# Substitutions in a minibinder against a Staphylococcus helix-turn-helix protein

The target is a helix-turn-helix domain containing protein from Staphylococcus.

Target sequence: MIKNLADFTEEERQKAMERYYILEPYFKKLKSVRGVSESAKVPNRKLYNWISRYKNDGLVGLIDKTRKDRNRIKIEESTIKFVQNEYFSNRGISIASIHRKTKQWCNNNTLSEPSYYQVYNIIK

Starting binder: HPPPFDRFLDTYIFEFARGNPDLDLLRRVSAEAVAAARRRAEASRGDPEIAALYEELAEIMEDGEEFLADPDDFFAMLNYIDDLASKLEALQ

Predicted structure:
């Protein structure tokens, strides 16, 4: 279930806003991620995670979520079969290449795109 | 994506899944990918936007092993790199 900002506590919304303001110099092209990391004393890896989540979900993405909530997108059986076919039909093909091809195929067939992690799990 | 970027992504995914990553291998793969990104940034001096995006790509890949500390951060890194590399391909 995707939640609106109104579904969260004031404390949760305030924390998300604090994360947005930490990132704001990066969004305004005033600082690199490393520059923000140094000034805000937040590890680079966390800033990249927050940026990714903000791009996907806006301010709601900056609220703490369980990993389970983000990873509950069901993969269509046809997408699973497409991934497997690409892997077994193309000797030496990289997971990165399969992921890009699968995203294109899903878009062409009006299907939800899989994540990198989902593609990896199908093949392993 | 250019082969060094794909090799970076696939090698990091494989080593993460093993649970005992070969840090020397990851550092070599990172160095290769960083060098490739920086060469492309230099080649793109005539377009500051493209050059800056390649430098950002180099920056995140240079610190790749630090993302292993948190699985959520790790997979966010992979998506960030893939999106950035795809954006660069679209601009050229």
């Amino acid at each position: 279930m995707i939640k609106n900002l109104a579904d969260f506590t004031e404390e949760e919304r305030q924390k998300a806003m604090e994360r947005y303001y930490i990132l704001e110099p990066y969004f305004k092209k005033l600082k690199s991620v490393r520059g923000v990391s140094e000034s805000a004393k937040v590890p680079n890896r966390k800033l990249y995670n927050w940026i990714s989540r903000y791009k996907n979900d806006g301010l709601v993405g900056l609220i703490d979520k369980t990993r389970k909530d983000r990873n509950r997108i069901k993969i269509e059986e046809s997408t699973i079969k497409f991934v497997q076919n690409e892997y077994f039909s193309n000797r030496g093909i990289s997971i990165a290449s399969i992921h890009r091809k699968t995203k294109q195929w899903c878009n062409n067939n009006t299907l939800s795109e899989p994540s990198y992690y989902q593609v990896y799990n199908i093949i392993k | 994506h250019p082969p060094p970027f794909d090799r970076f992504l696939d090698t990091y995914i494989f080593e993460f899944a093993r649970g005992n990553p070969d840090l020397d291998l990851l550092r070599r793969v990172s160095a290769e990918a960083v060098a490739a990104a920086r060469r492309r940034a230099e080649a793109s001096r005539g377009d500051p936007e493209i050059a800056a995006l390649y430098e950002e790509l180099a920056e995140i890949m240079e610190d790749g092993e630090e993302f292993l500390a948190d699985p959520d951060d790790f997979f966010a890194m992979l998506n960030y790199i893939d999106d950035l590399a795809s954006k660069l391909e679209a601009l050229q």

All structures and binding effects here come from predicting each complex and assessing its interface by computation, rather than from measurement.

## 1. F75→R

The first candidate, F75→R in binder helix 4, is strongly disfavored by the calculation. The phenylalanine rests against target Y117, whereas the arginine variant cannot be reliably placed on the target. Trading an aromatic contact for a positive charge near target R67 and R70 is a plausible cause. The starting design remains the reference.

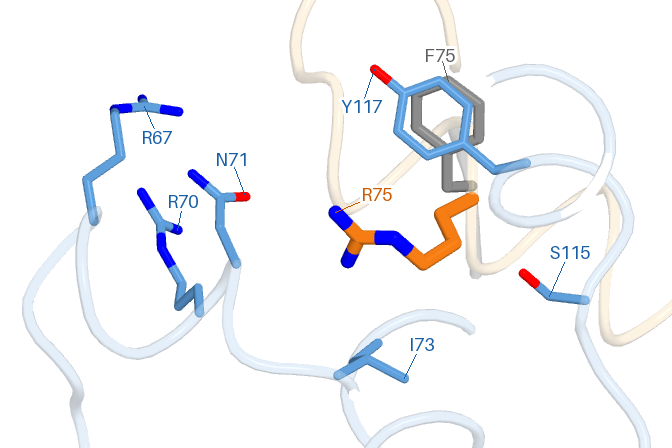
F75→R beside target R67, R70, N71, I73, S115 and Y117, with the old side chain gray, the new one orange and target residues blue. These views use one predicted model apiece and draw its polar contacts as dashes; some don't hold up in repeat predictions, and the text doesn't count them.

## 2. A85→L

A85→L, also in helix 4, is predicted to be tolerated, with little change in binding. Neither side chain keeps a consistent contact with the target. Elsewhere, binder D10 gains hydrogen bonds to target Y116 while binder D82 loses its packing against that ring. The substitution is not kept.

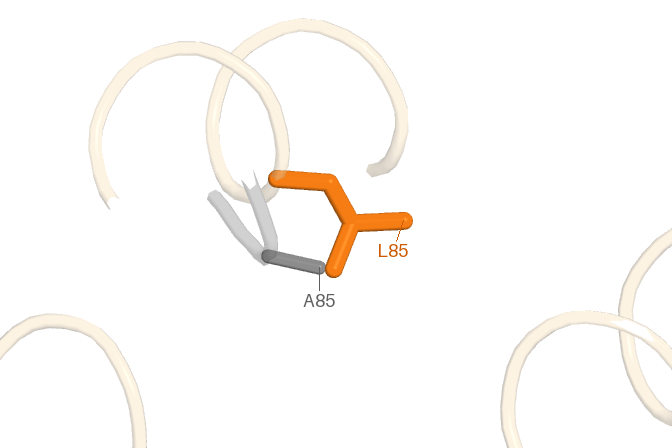
A85→L, with no target residue near enough to draw.

## 3. D82→S

D82→S in helix 4 is predicted to improve binding. The aspartate forms a salt bridge with target K103 and leans on target Y116. Serine instead hydrogen-bonds to target H99 and K103, and its backbone also engages K103. The smaller residue may let the helix settle more closely, since binder N79 now meets target S115. This candidate becomes the reference.

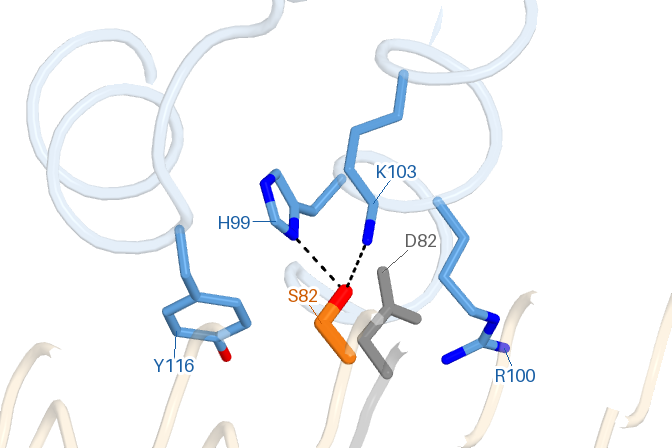
D82→S among target H99, R100, K103 and Y116.

## 4. L78→M

With L78→M in helix 4, the candidate is predicted to bind worse. Both side chains contact target Y116, but in helix 1, binder I13 loses target Y117 and binder F14 loses target I95 and Y120. Branched leucine may support the neighboring helix better than flexible methionine does. Leucine stays.

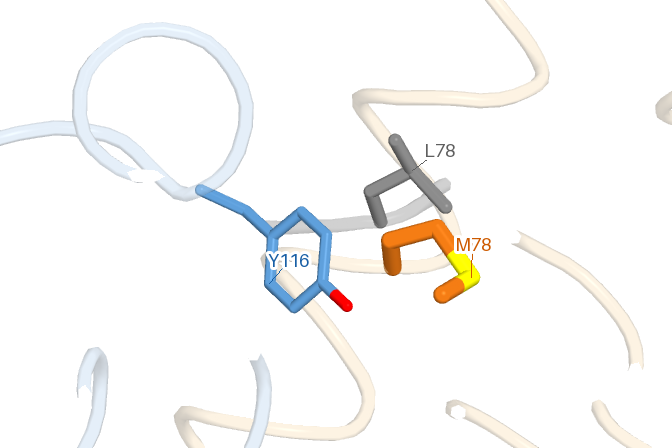
L78→M next to target Y116.

## 5. D73→Q

D73→Q, early in helix 4, is predicted to be severely damaging. The aspartate makes salt bridges with target R45 and K46 and a hydrogen bond with target N49. With glutamine, no dependable complex emerges. A longer, neutral amide presumably cannot replace a carboxylate between these basic residues, and the reference stands.

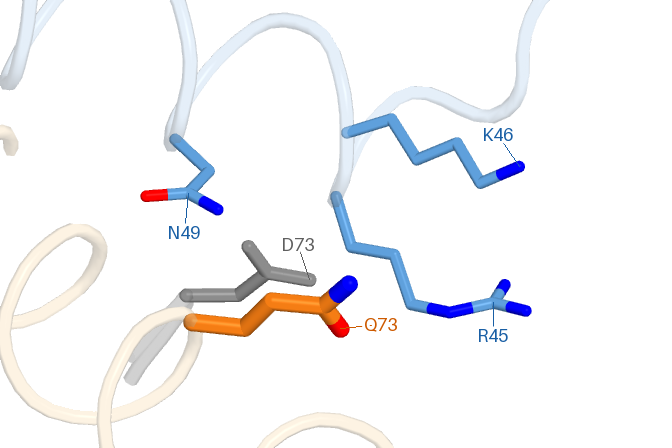
D73→Q with target R45, K46 and N49.

## 6. D73→G

At the same position, D73→G is predicted to impair binding. Glycine only grazes target R45 and N49, and the salt bridge from binder D70 to target K46 disappears along with those of D73. Both replacements remove the negative charge, which suggests that this patch needs it. Aspartate is retained.

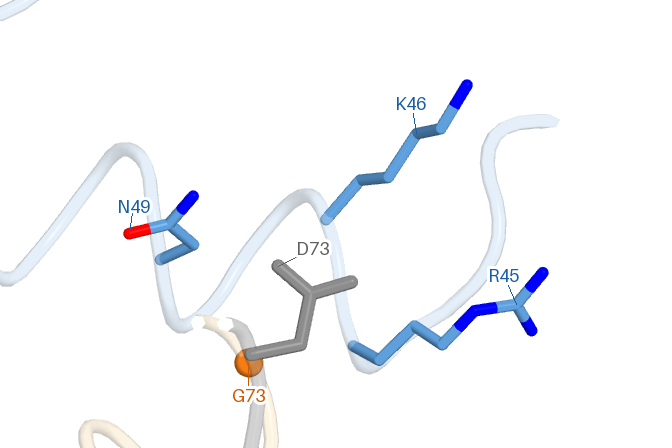
D73→G facing target R45, K46 and N49.

## 7. A85→L

A85→L, now made in the binder carrying S82, is predicted to be advantageous. Alanine scarcely reaches target R100, while leucine lies against it, and binder E59 gains a hydrogen bond to target Y48. Only D82→S separates this candidate from the second, so serine may bring position 85 within useful reach. The new reference carries both substitutions.

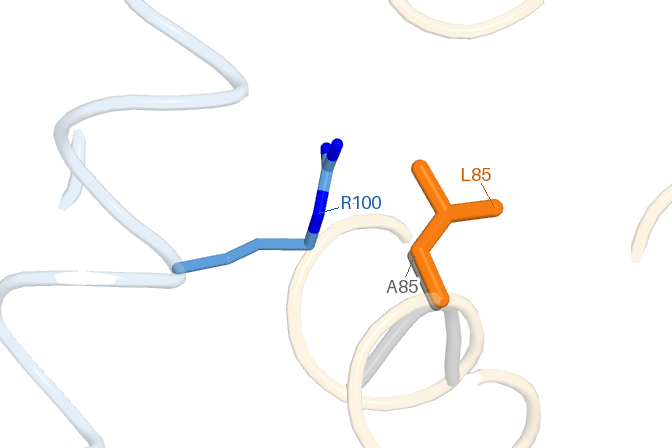
A85→L alongside target R100.

## 8. D72→P

The calculation is indifferent to D72→P, near the start of helix 4. In the reference, this aspartate only brushes target N49. Proline contacts target R67, while binder E59 loses its bond to target Y48. Proline often fits the first turn of a helix, which may explain the tolerance. The reference is unchanged.

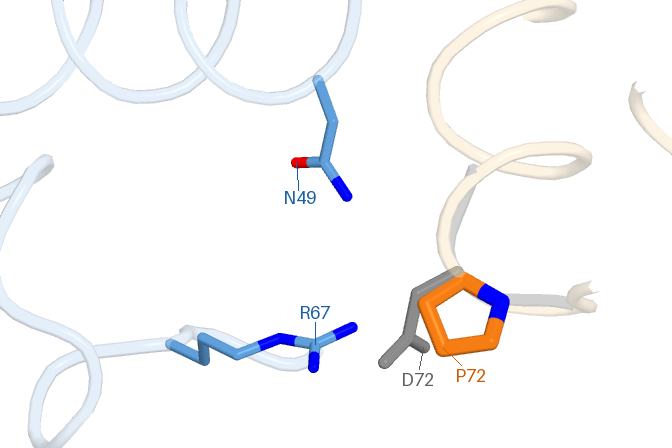
D72→P near target N49 and R67.

## 9. E66→Y

E66→Y in helix 3 leaves predicted binding about the same. Glutamate and tyrosine each make only glancing contact with target R45, so the ring apparently finds little surface to cover. It is not carried forward.

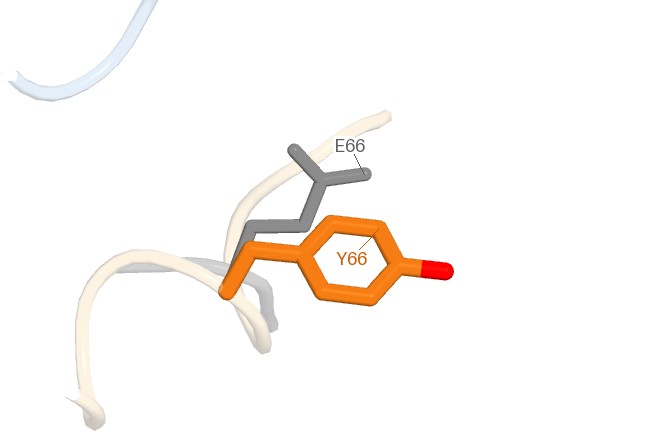
E66→Y, with no target residue within drawing distance.

## 10. E56→Q

E56→Q in helix 3 is predicted to be neutral. The glutamate's hydrogen bond to target Y26 goes, and glutamine finds no lasting partner. Binder E59 also loses its bond to target Y48, while binder D72 gains a salt bridge with target R67. The lost bonds may be minor or compensated. The reference keeps glutamate.

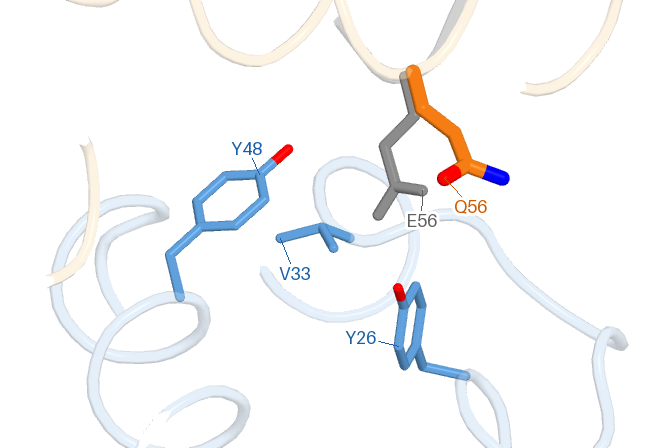
E56→Q with target Y26, V33 and Y48.

## 11. S82→K

The calculation strongly disfavors S82→K in helix 4. Serine hydrogen-bonds to target H99 and K103, but the lysine variant yields no trustworthy binding arrangement. A long, positive side chain probably suffers both crowding and repulsion near target R100 and K103. Serine, the smallest residue tried here, stays.

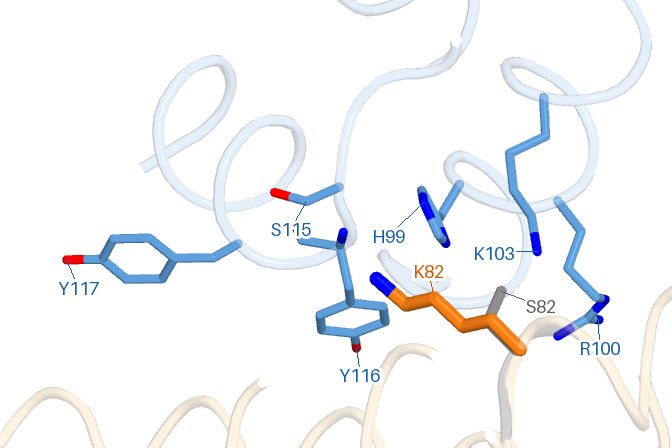
S82→K, with the variant laid onto the earlier design's pose, among target H99, R100, K103, S115, Y116 and Y117.

## 12. D72→Y

D72→Y in helix 4 is predicted to impair binding. Tyrosine exchanges a faint contact with target N49 for packing against target R67, and binder E59 loses its bond to target Y48. Proline shows the same changes without a penalty, so the contacts do not explain the difference. The candidate is dropped.

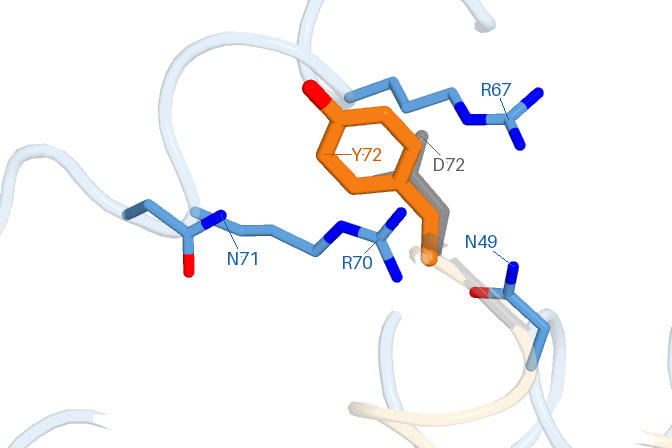
D72→Y beside target N49, R67, R70 and N71.

## 13. F67→R

The candidate with F67→R in helix 3 is predicted to bind worse. Phenylalanine lies against target R45 and Y48, whereas arginine merely skims target N44 and Y48. Binder E62 also loses its salt bridge to target R34, and binder D63 its hydrogen bond to target N44. The ring probably steadies this stretch, and it is retained.

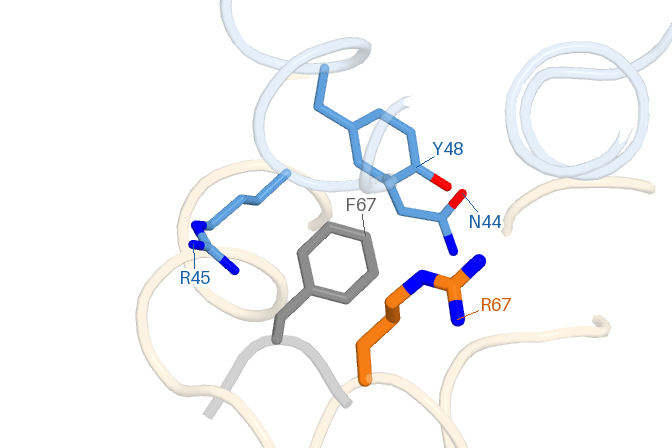
F67→R with target N44, R45 and Y48.

## 14. D10→H

D10→H in helix 1 is predicted to impair binding greatly. The aspartate hydrogen-bonds to the backbone of target I95 and A96, and to target Y116. Histidine engages target Y120 instead, and binder D6 loses hold of target S94 and A96. Carboxylates suit exposed backbone NH groups, so removing this one likely lets the binder shift. The reference stands.

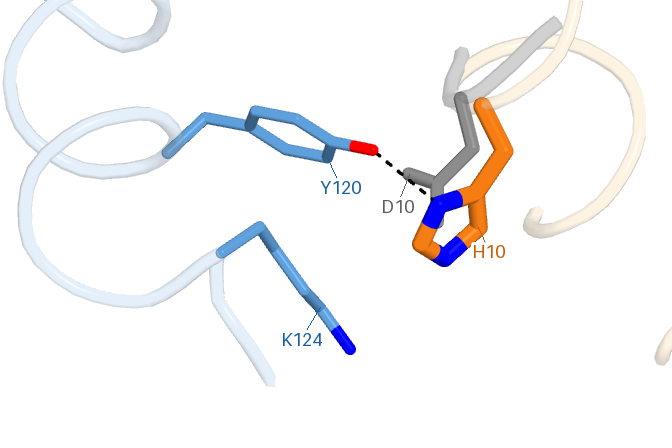
D10→H, with the old binder laid onto the new pose, near target Y120 and K124.

## 15. I13→M

I13→M in helix 1 is strongly favored by the calculation. Both residues sit against target Y116, Y117 and Y120, and binder D72 gains a salt bridge with target R67. The contacts alone hardly explain so large a gain. Unbranched, sulfur-containing methionine may mold better to the rings. This candidate becomes the reference.

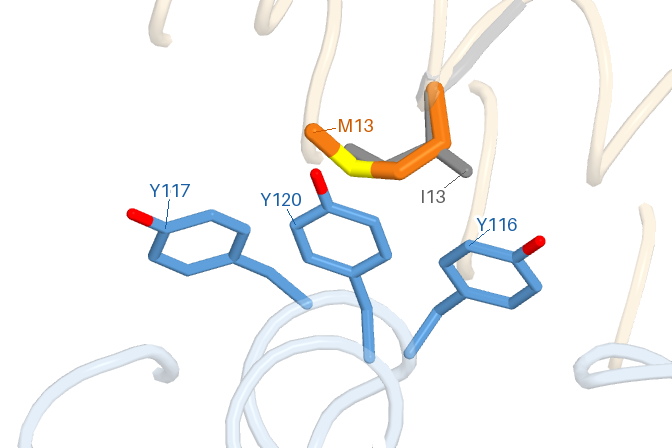
I13→M among target Y116, Y117 and Y120.

## 16. L9→E

L9→E in helix 1 is predicted to be damaging. Glutamate still meets target A96 and Y116, but the backbone hydrogen bond to Y116 is lost, and binder A17 parts from target Y120. Placing a charge against this largely nonpolar surface is probably costly. Leucine is kept.

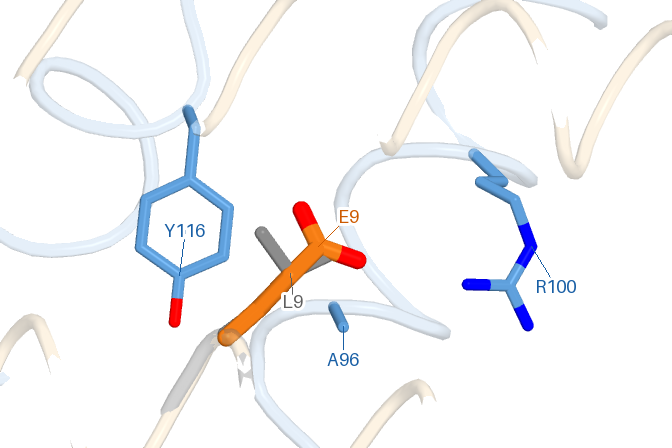
L9→E beside target A96, R100 and Y116.

## 17. L9→P

L9→P is disfavored by the calculation. Proline touches target Y116 but gives up the backbone bond to it and the contact with target A96. Binder A17 again loses target Y120. Proline may distort helix 1, and both replacements suggest that leucine holds it in position. The reference is unchanged.

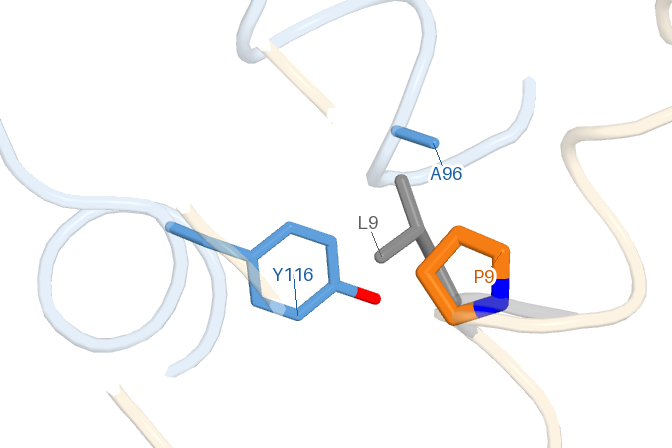
L9→P next to target A96 and Y116.

## 18. F75→E

With F75→E in helix 4, the binder is predicted to bind worse. Phenylalanine nestles against target N71 and Y117, while glutamate only grazes target R67, S115 and Y117. A new salt bridge from binder D72 to target R70 does not compensate. Either charge is disfavored at position 75, which points to lost ring packing as the shared cause. Phenylalanine stays.

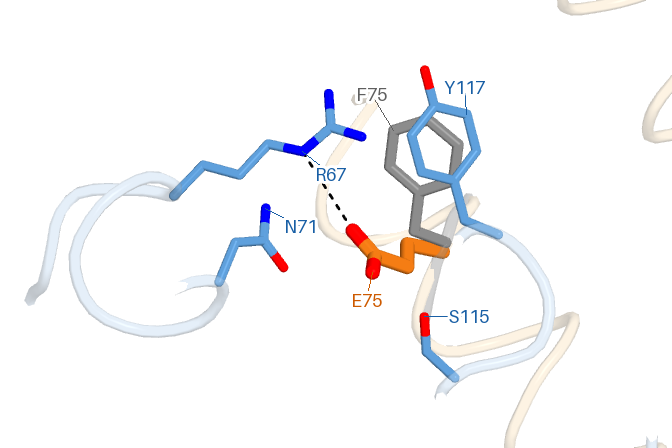
F75→E with target R67, N71, S115 and Y117.

## What the predictions favor

The best design is candidate 15, which carries D82→S, A85→L and I13→M and is predicted to bind far better than the start.

Final binder: HPPPFDRFLDTYMFEFARGNPDLDLLRRVSAEAVAAARRRAEASRGDPEIAALYEELAEIMEDGEEFLADPDDFFAMLNYISDLLSKLEALQ

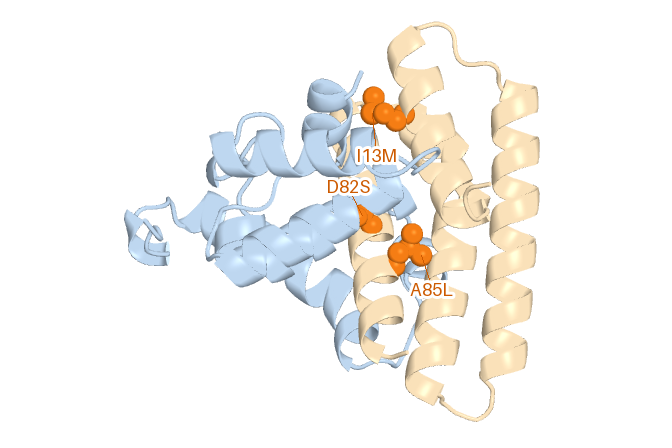
The whole final complex, with the target pale blue, the binder pale orange and side chains that differ from the start as orange spheres.

Around target Y116, Y117 and Y120, the predictions favor hydrophobic binder side chains of the proper shape: methionine at 13, leucine at 9 and 78, and phenylalanine at 75. They also favor phenylalanine at 67, against target R45 and Y48.

The preferred polar anchors are binder D10, at the backbone of target I95 and A96, and binder D73, between target R45 and K46. Beside target H99 and K103, a small hydrogen-bonding serine does best at binder position 82. With that serine present, leucine at 85 adds useful packing against target R100.

Binder positions 56 and 66 appear more forgiving, and 72 accepts proline but not tyrosine. The calculations argue against charges at 9, 67 or 75, proline at 9, lysine at 82, and the loss of either anchoring aspartate.